The target was a RelE/ParE family toxin from a type II toxin-antitoxin system of Nitrososphaerota, possibly a single domain of the full protein. Its site combined helical surface with a short stretch of strand and the adjoining loops. The binder was an antibody Fv.

Target: MKFNKPLEIRGTKDDFIPFYKSLDPNSKLYKSITDTIDLLKQEPARGDHVERDKIPDYYIQKFKVKTLFRIELVDYWRLLYAIHAFDDIGIGILVLEALDHKKYNKRFGYKN

Starting Fv: VH: QVQLQQPGAELVKPGASVKLSCKASGYPFEKYAIHWVKQRPGHGLEWIGEILDFFSYLNYNEKIQKKATLTADKSSSTAFMQLSSLTSEDSAVYYCAREASMGGLDVWGAGTTVTVSS VL: DILLTQSPAILSVSPGERVSFSCRASQSIRIYLHWYQQRTNGSPRLLIKYASTSVSGIPSRFSGSGSGTDFTLSINSVESEDIANYYCQQDYSSPWTFGSGTKLEIK

A model of the two together, with the target as the first chain:
């Protein structure tokens, strides 16, 4: 991977972008997300890489991603993202969603 | 104070292109979506599209596809809309507006009047 | 596309009267409706967001109500500075759409 300049960040159109738009810009969560996004532009692999066989099917089926990273936000929230090869810009970051602790455990919990 | 500044007028020839600017001040420009809205006399308000620079997010009104191209420049806090292949139907006032957190277009530019004349 | 129908096209009232503006959506948009004022030669100004939520800096005489398909903007005591066109707008579904507008005239 070549890191001569910050990577472009994108968000999922029907999931993360609407969520981001709904956030109170004065909230701790908004600041945590925006600070984390700025960090990831320079350090895309800073989050925990989820091993391929441990990626929940949800992400593979819904977002068609082959990689998944998770990074801690304030108050036990997690940001889920992929390092992705986009057709128009090459390597970038796709932010999939942000989950509170309860939703995160359910998403990554034991399979039924 | 949050402001969006637009040039007042653009006179252009049919078939040409024009690039309209919208300079933001008083807030972190890239973290809020900028929308573009067309107003022709007697035709009300028509949404063109939006750009959220922080996420390289673009969303266009598909009925006007290929007429407009939205870009942004964080270093100058400026959003741009390029209109191509201009016809008399493109003569209008074009507004830029900021989308507030949790909805609504809360800050508007004064609008640029585009006149397409042969 | 979601059609927003505003009626009537023109409202004519005396100063101090209460006035109501109607906006109807072609399908449910829940509460995702916003109201704007546009004075002659001016830019639109956001008055009410999410059907009924007040906006900072807007006079308290403006209020909004409704959900689903029927929405109302009210001015409880009209002032001469309220002469303008009023538009509703939905952001429930892309593309975003505006109503055709209602012109307020003061007798």
């Amino acid at each position: 991977m070549k890191f001569n300049k910050p990577l472009e960040i994108r968000g999922t159109k029907d999931d993360f972008i609407p969520f981001y738009k709904s956030l109170d810009p004065n909230s701790k969560l908004y600041k945590s997300i925006t600070d984390t996004i700025d960090l990831l532009k320079q350090e895309p692999a800073r989050g925990d890489h989820v091993e391929r066989d441990k990626i929940p099917d949800y992400y593979i089926q819904k977002f068609k991603v082959k990689t998944l990273f998770r990074i801690e936000l304030v108050d036990y929230w997690r940001l889920l993202y992929a390092i992705h090869a986009f057709d128009d810009i090459g390597i970038g970051i796709l932010v999939l969603e942000a989950l509170d602790h309860k939703k995160y455990n359910k998403r990554f919990g034991y399979k039924n | 104070q949050v402001q969006l500044q637009q040039p007042g007028a653009e006179l252009v020839k049919p078939g040409a292109s024009v690039k309209l600017s919208c300079k933001a001040s008083g807030y972190p420009f890239e973290k809020y979506a900028i929308h573009w809205v067309k107003q022709r006399p007697g035709h009300g308000l028509e949404w063109i599209g939006e750009i959220l620079d922080f996420f390289s997010y673009l969303n266009y009104n598909e009925k006007i596809q290929k007429k407009a191209t939205l870009t942004a420049d964080k270093s100058s806090s400026t959003a741009f809309m390029q209109l191509s292949s201009l016809t008399s139907e493109d003569s209008a006032v074009y507004y830029c507006a900021r989308e507030a957190s949790m909805g609504g277009l809360d800050v508007w530019g004064a609008g640029t009047t585009v006149t397409v004349s042969s | 596309d979601i059609l927003l129908t505003q009626s009537p096209a023109i409202l004519s009232v005396s100063p101090g009267e209460r006035v109501s503006f109607s906006c109807r959506a072609s399908q449910s948009i829940r509460i995702y409706l916003h109201w704007y004022q546009q004075r002659t030669n001016g830019s639109p100004r956001l008055l009410i967001k999410y059907a009924s939520t007040s906006v900072s800096g807007i006079p308290s005489r403006f209020s909004g109500s409704g959900s689903g398909t029927d929405f109302t903007l009210s001015i409880n005591s009209v002032e001469s500075e309220d002469i303008a066109n009023y538009y509703c707008q939905q952001d429930y579904s892309s593309p975003w759409t505006f109503g055709s507008g209602t012109k307020l005239e003061i007798k």

All structures and binding effects here were computed, and none has been checked by experiment. Numbering runs sequentially along each chain. Binder residues carry their chain name, VH or VL, and the rest belong to the target.

The site ran from the strand at I9 to G11, through helical F16, I17, Y20 and K21, to P25 in a loop and the helix bearing T34 and I37. The starting Fv met it with the VH CDRs. Each step made a change in the template, meaning the best design so far, and was compared with it.

The first step was VH D53L, in CDR-H2, where the aspartate had no persistent contact with the target. Introduced into the template, it produced a gain in predicted binding and was carried forward. The leucine made no lasting contact either, so the contacts did not explain the gain. Removing a charge may have helped the loop indirectly.

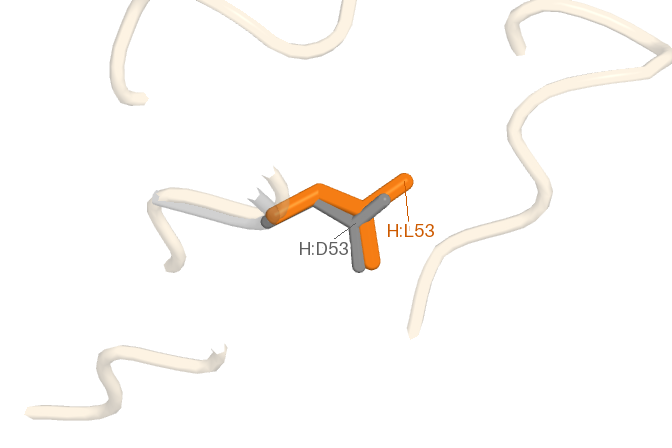
VH D53L, with no target residue near enough to draw; close-ups show the old side chain in gray, the new in orange and target residues in blue. In every panel, a dashed line is a polar contact in that particular model; the text follows the consensus of the predictions, so the two can differ.

VH Y57W replaced a CDR-H2 tyrosine that lay against K13 and I17. When it was tried, binding dropped sharply, per the model, and the tyrosine stayed. The variant could not be placed on the target with confidence, so its contacts were unknown. The larger indole may not have fitted the space.

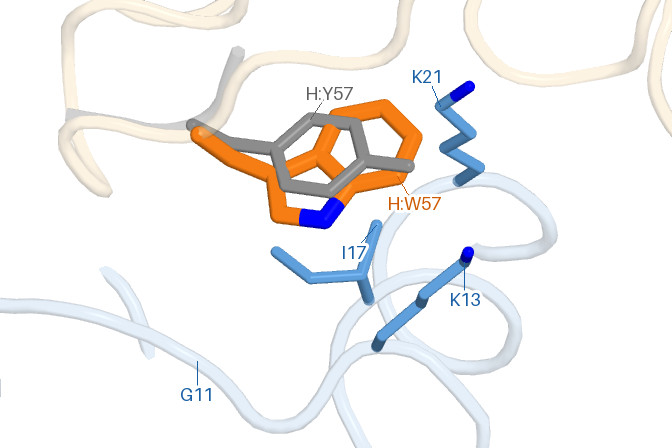
VH Y57W with target K13, I17 and K21.

VH F54I altered a CDR-H2 phenylalanine that rested on T34, I37 and D38. Under this change, predicted affinity went up, and the isoleucine joined the template. It leaned on Y20 instead, and VH K31 lost its contact with T34. A compact hydrophobic side chain perhaps let the loop settle more comfortably, even at the cost of some contact.

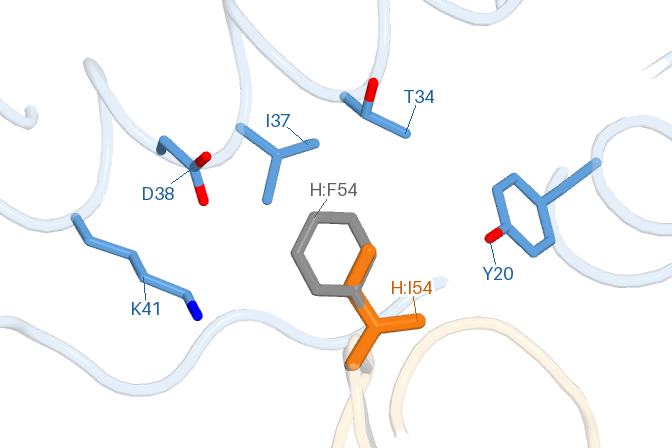
VH F54I with target Y20, T34, I37, D38 and K41.

VH S56G removed a CDR-H2 side chain that touched E8 and hydrogen-bonded to it. Introduced into the template, it produced a large loss in predicted binding and was dropped. Glycine only grazed I9 and R10, although VH K31 regained T34. Losing the E8 contact probably mattered, and glycine may also have made the loop more flexible.

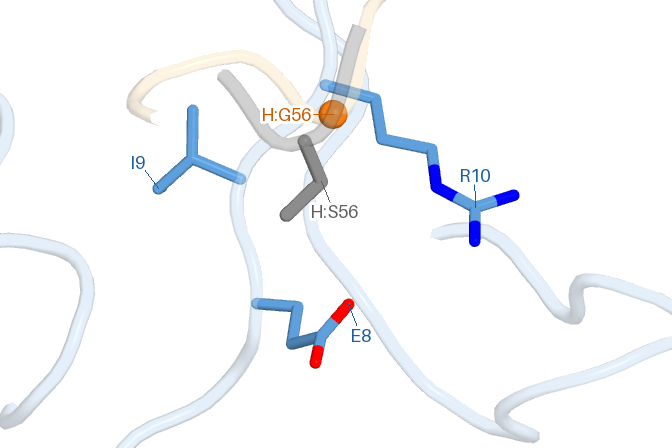
VH S56G with target E8, I9 and R10.

VH F55Y added a hydroxyl to the CDR-H2 ring that sat among I9, R10, F16, I17, Y20 and I37. With tyrosine tried here, modeled binding fell steeply, and phenylalanine was retained. The new ring kept those neighbors except R10. The likely problem was the hydroxyl, since a polar group is costly to bury in a snug, largely hydrophobic pocket.

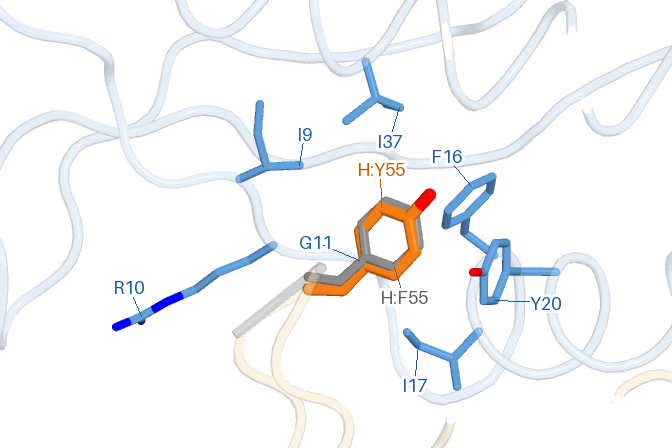
VH F55Y with target I9, R10, G11, F16, I17, Y20 and I37.

VH M102R moved to CDR-H3, where the methionine touched D24 and made a backbone-to-backbone hydrogen bond with K21. Under this change, predicted affinity rose, and arginine entered the template. The backbone bond survived, while the side chain now lay against S22. A long, flexible residue with a charged tip may have suited this polar edge, though no salt bridge appeared to account for the gain.

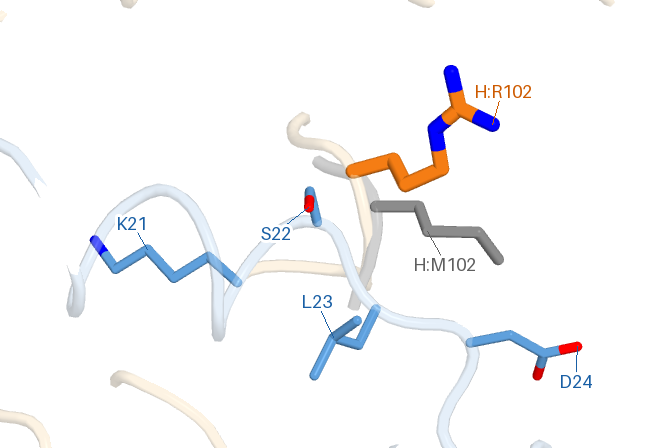
VH M102R with target K21, S22, L23 and D24.

VH N59K replaced a CDR-H2 asparagine that just brushed K13. Introduced into the template, it produced a loss in predicted binding and was set aside. The lysine found no stable partner on the target. Placing a positive charge near K13 may have been unfavorable.

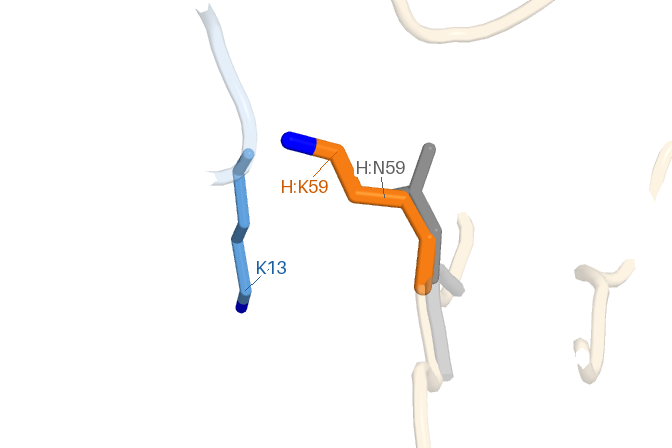
VH N59K with target K13.

VH Y57D put an acid in place of the ring that lay on K13 and I17. When this was tried, binding dropped, per the model, and the template was unchanged. Yet the aspartate formed a salt bridge with K13 and still touched I17, while VH L52 reached I17 and the backbone of VH L58 hydrogen-bonded to K13. These additions apparently did not repay the loss of the ring's broad surface. Given the tryptophan result, both size and shape seemed to matter here.

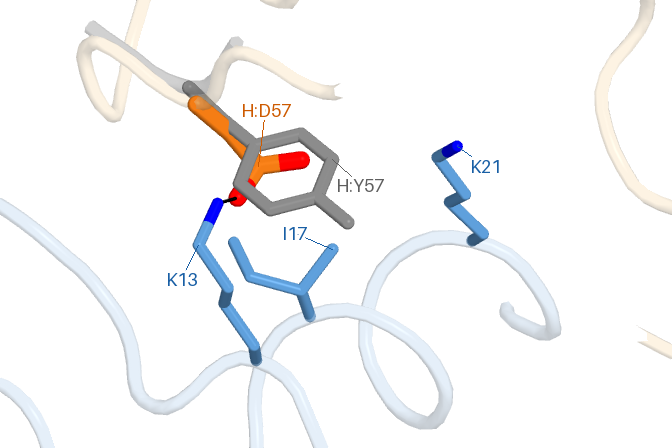
VH Y57D with target K13, I17 and K21.

VH E50N neutralized and shortened a CDR-H2 glutamate that formed a salt bridge with K21. Under this change, predicted affinity went down sharply, so the glutamate was kept. No reliable bound arrangement emerged. This suggested that the charge pair helped anchor the Fv, and that VH E99, which also paired with K21 in the template, was not enough alone.

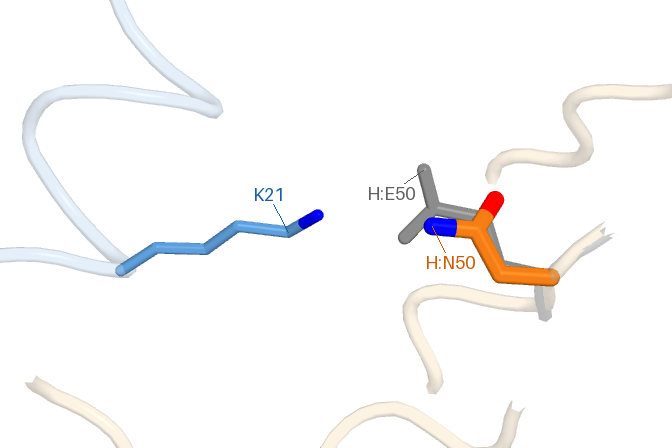
VH E50N with target K21, the variant laid onto the earlier design's pose.

VH S56H exchanged the serine hydrogen-bonded to E8 for an imidazole. Introduced into the template, it produced essentially no net change in predicted binding, and serine remained. Histidine rested against E8 without the hydrogen bond. That bond therefore seemed replaceable, provided a suitable side chain still met E8.

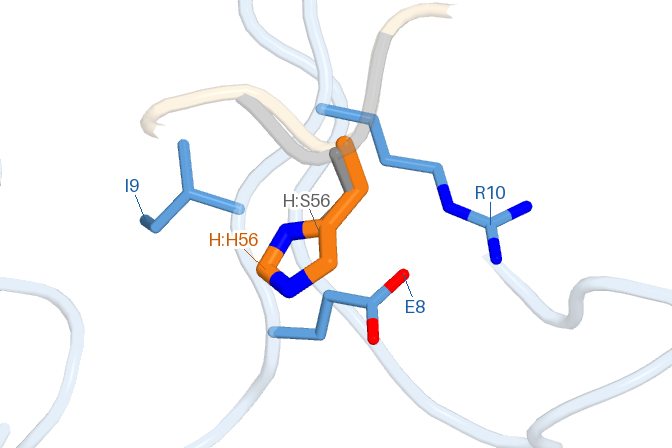
VH S56H with target E8, I9 and R10.

VH S56D placed a carboxylate at the same serine beside E8. With aspartate tried, modeled binding declined, and the change was not adopted. It touched R10 and formed a salt bridge there, but it also sat close to the negative E8, and VH F55 lost contact with I9. Repulsion and a disturbed pocket probably outweighed the new charge pair.

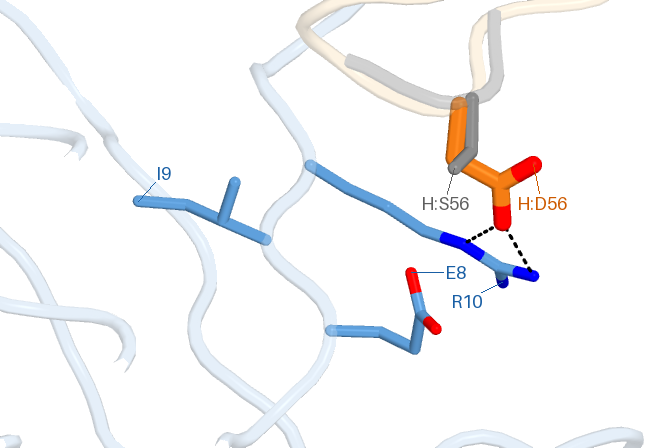
VH S56D with target E8, I9 and R10.

VH I54T altered the isoleucine, which in this template only skimmed I9 and Y20. Under this change, predicted affinity went down a long way, and isoleucine stayed. Threonine retained just a faint touch on I9. Such light contacts hardly explained so large a loss, but the three residues seen here suggested a preference for a hydrophobic side chain of moderate size.

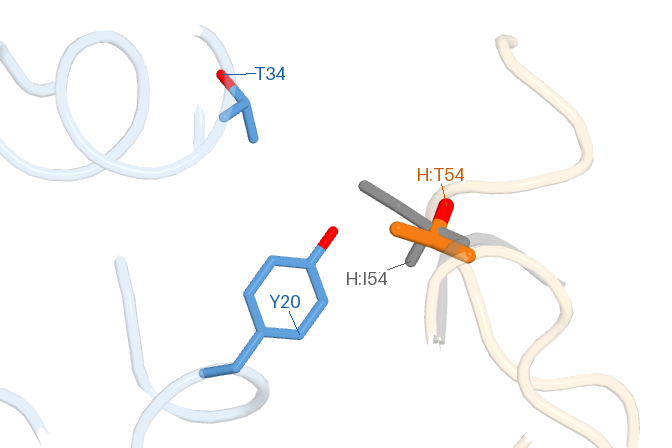
VH I54T with target Y20 and T34.

VH L52Y enlarged a CDR-H2 leucine that rested on Y20. Introduced into the template, it produced a large loss in predicted binding and was discarded. The tyrosine touched I17, Y20 and K21, but the backbone hydrogen bonds from VH K31 to Y20 and from VH R102 to K21 disappeared, as did the contact of VH R102 with S22. The ring probably acted as a wedge, gaining local contact while pushing the other loops away.

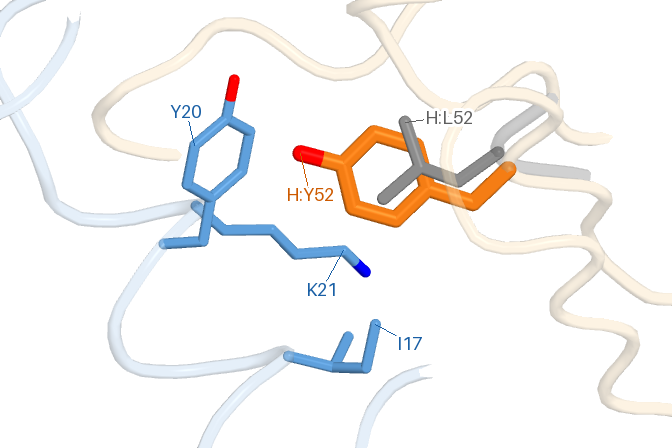
VH L52Y with target I17, Y20 and K21.

VH R102W replaced the arginine that lay on S22 and bonded to K21 through its backbone. When tryptophan was tried, binding dropped heavily, per the model, and arginine was retained. Tryptophan preserved both interactions and added a hydrogen bond to the S22 backbone, so the contacts gave no reason for the loss. Its rigid, hydrophobic bulk may have suited this edge less well than flexible methionine or arginine.

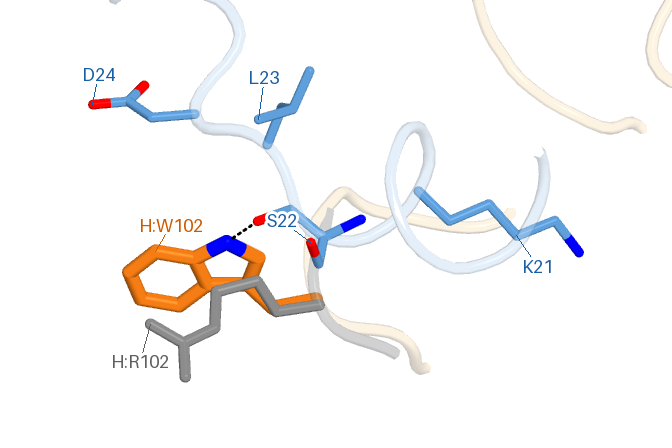
VH R102W with target K21, S22, L23 and D24.

VH S101E lengthened and charged a CDR-H3 serine that sat against P25. Under this change, predicted affinity went down greatly, and serine stayed. Glutamate still touched P25, so no lost contact explained the result. It may have brought an unpaired charge into a space better suited to a small, neutral residue.

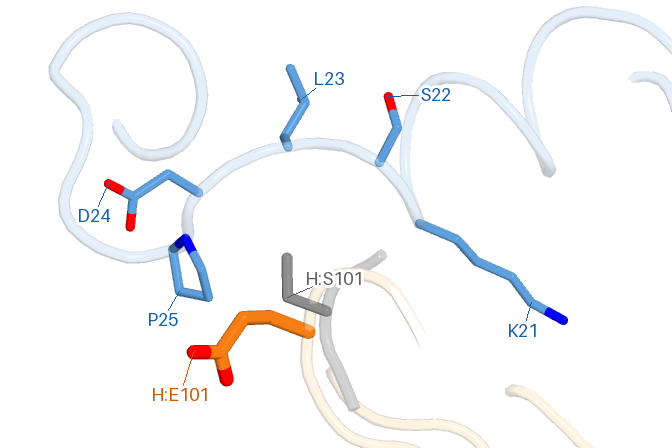
VH S101E with target K21, S22, L23, D24 and P25.

The best design overall was VH D53L+F54I+M102R, with VL unchanged. Its predicted binding was far better than that of the starting Fv, and its interface was modeled with confidence.

Final Fv: VH: QVQLQQPGAELVKPGASVKLSCKASGYPFEKYAIHWVKQRPGHGLEWIGEILLIFSYLNYNEKIQKKATLTADKSSSTAFMQLSSLTSEDSAVYYCAREASRGGLDVWGAGTTVTVSS VL: DILLTQSPAILSVSPGERVSFSCRASQSIRIYLHWYQQRTNGSPRLLIKYASTSVSGIPSRFSGSGSGTDFTLSINSVESEDIANYYCQQDYSSPWTFGSGTKLEIK

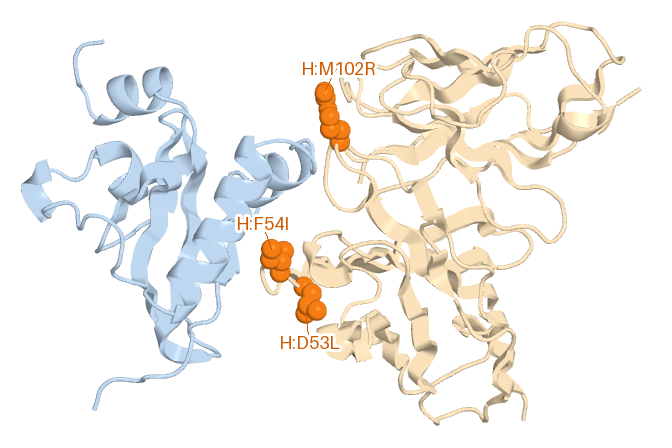
The whole final complex, with the target in pale blue, the binder in pale orange and side chains that differ from the start as orange spheres.

For this target, the predictions favored an interface built on a hydrophobic pocket and a charged anchor. The pocket around I9, F16, I17, Y20 and I37 took the nonpolar ring of VH F55, while K21 paired with the acids VH E50 and VH E99. Around these, the models preferred leucine at VH 52 against Y20, tyrosine at VH 57 over K13 and I17, and serine or histidine at VH 56 beside E8. They also favored aliphatic residues at VH 53 and VH 54, despite little direct contact, along with a small neutral residue at VH 101 and arginine at VH 102. Backbone hydrogen bonds from VH K31 to Y20 and VH R102 to K21 completed the fit.

The predictions argued against polar substitutions at VH 54 and VH 55, larger rings at VH 52, VH 57 and VH 102, and removing the charge at VH 50. They also disfavored glycine at VH 56, lysine at VH 59, and acids at VH 56, VH 57 and VH 101. An added salt bridge or hydrogen bond was no guarantee of stronger predicted binding.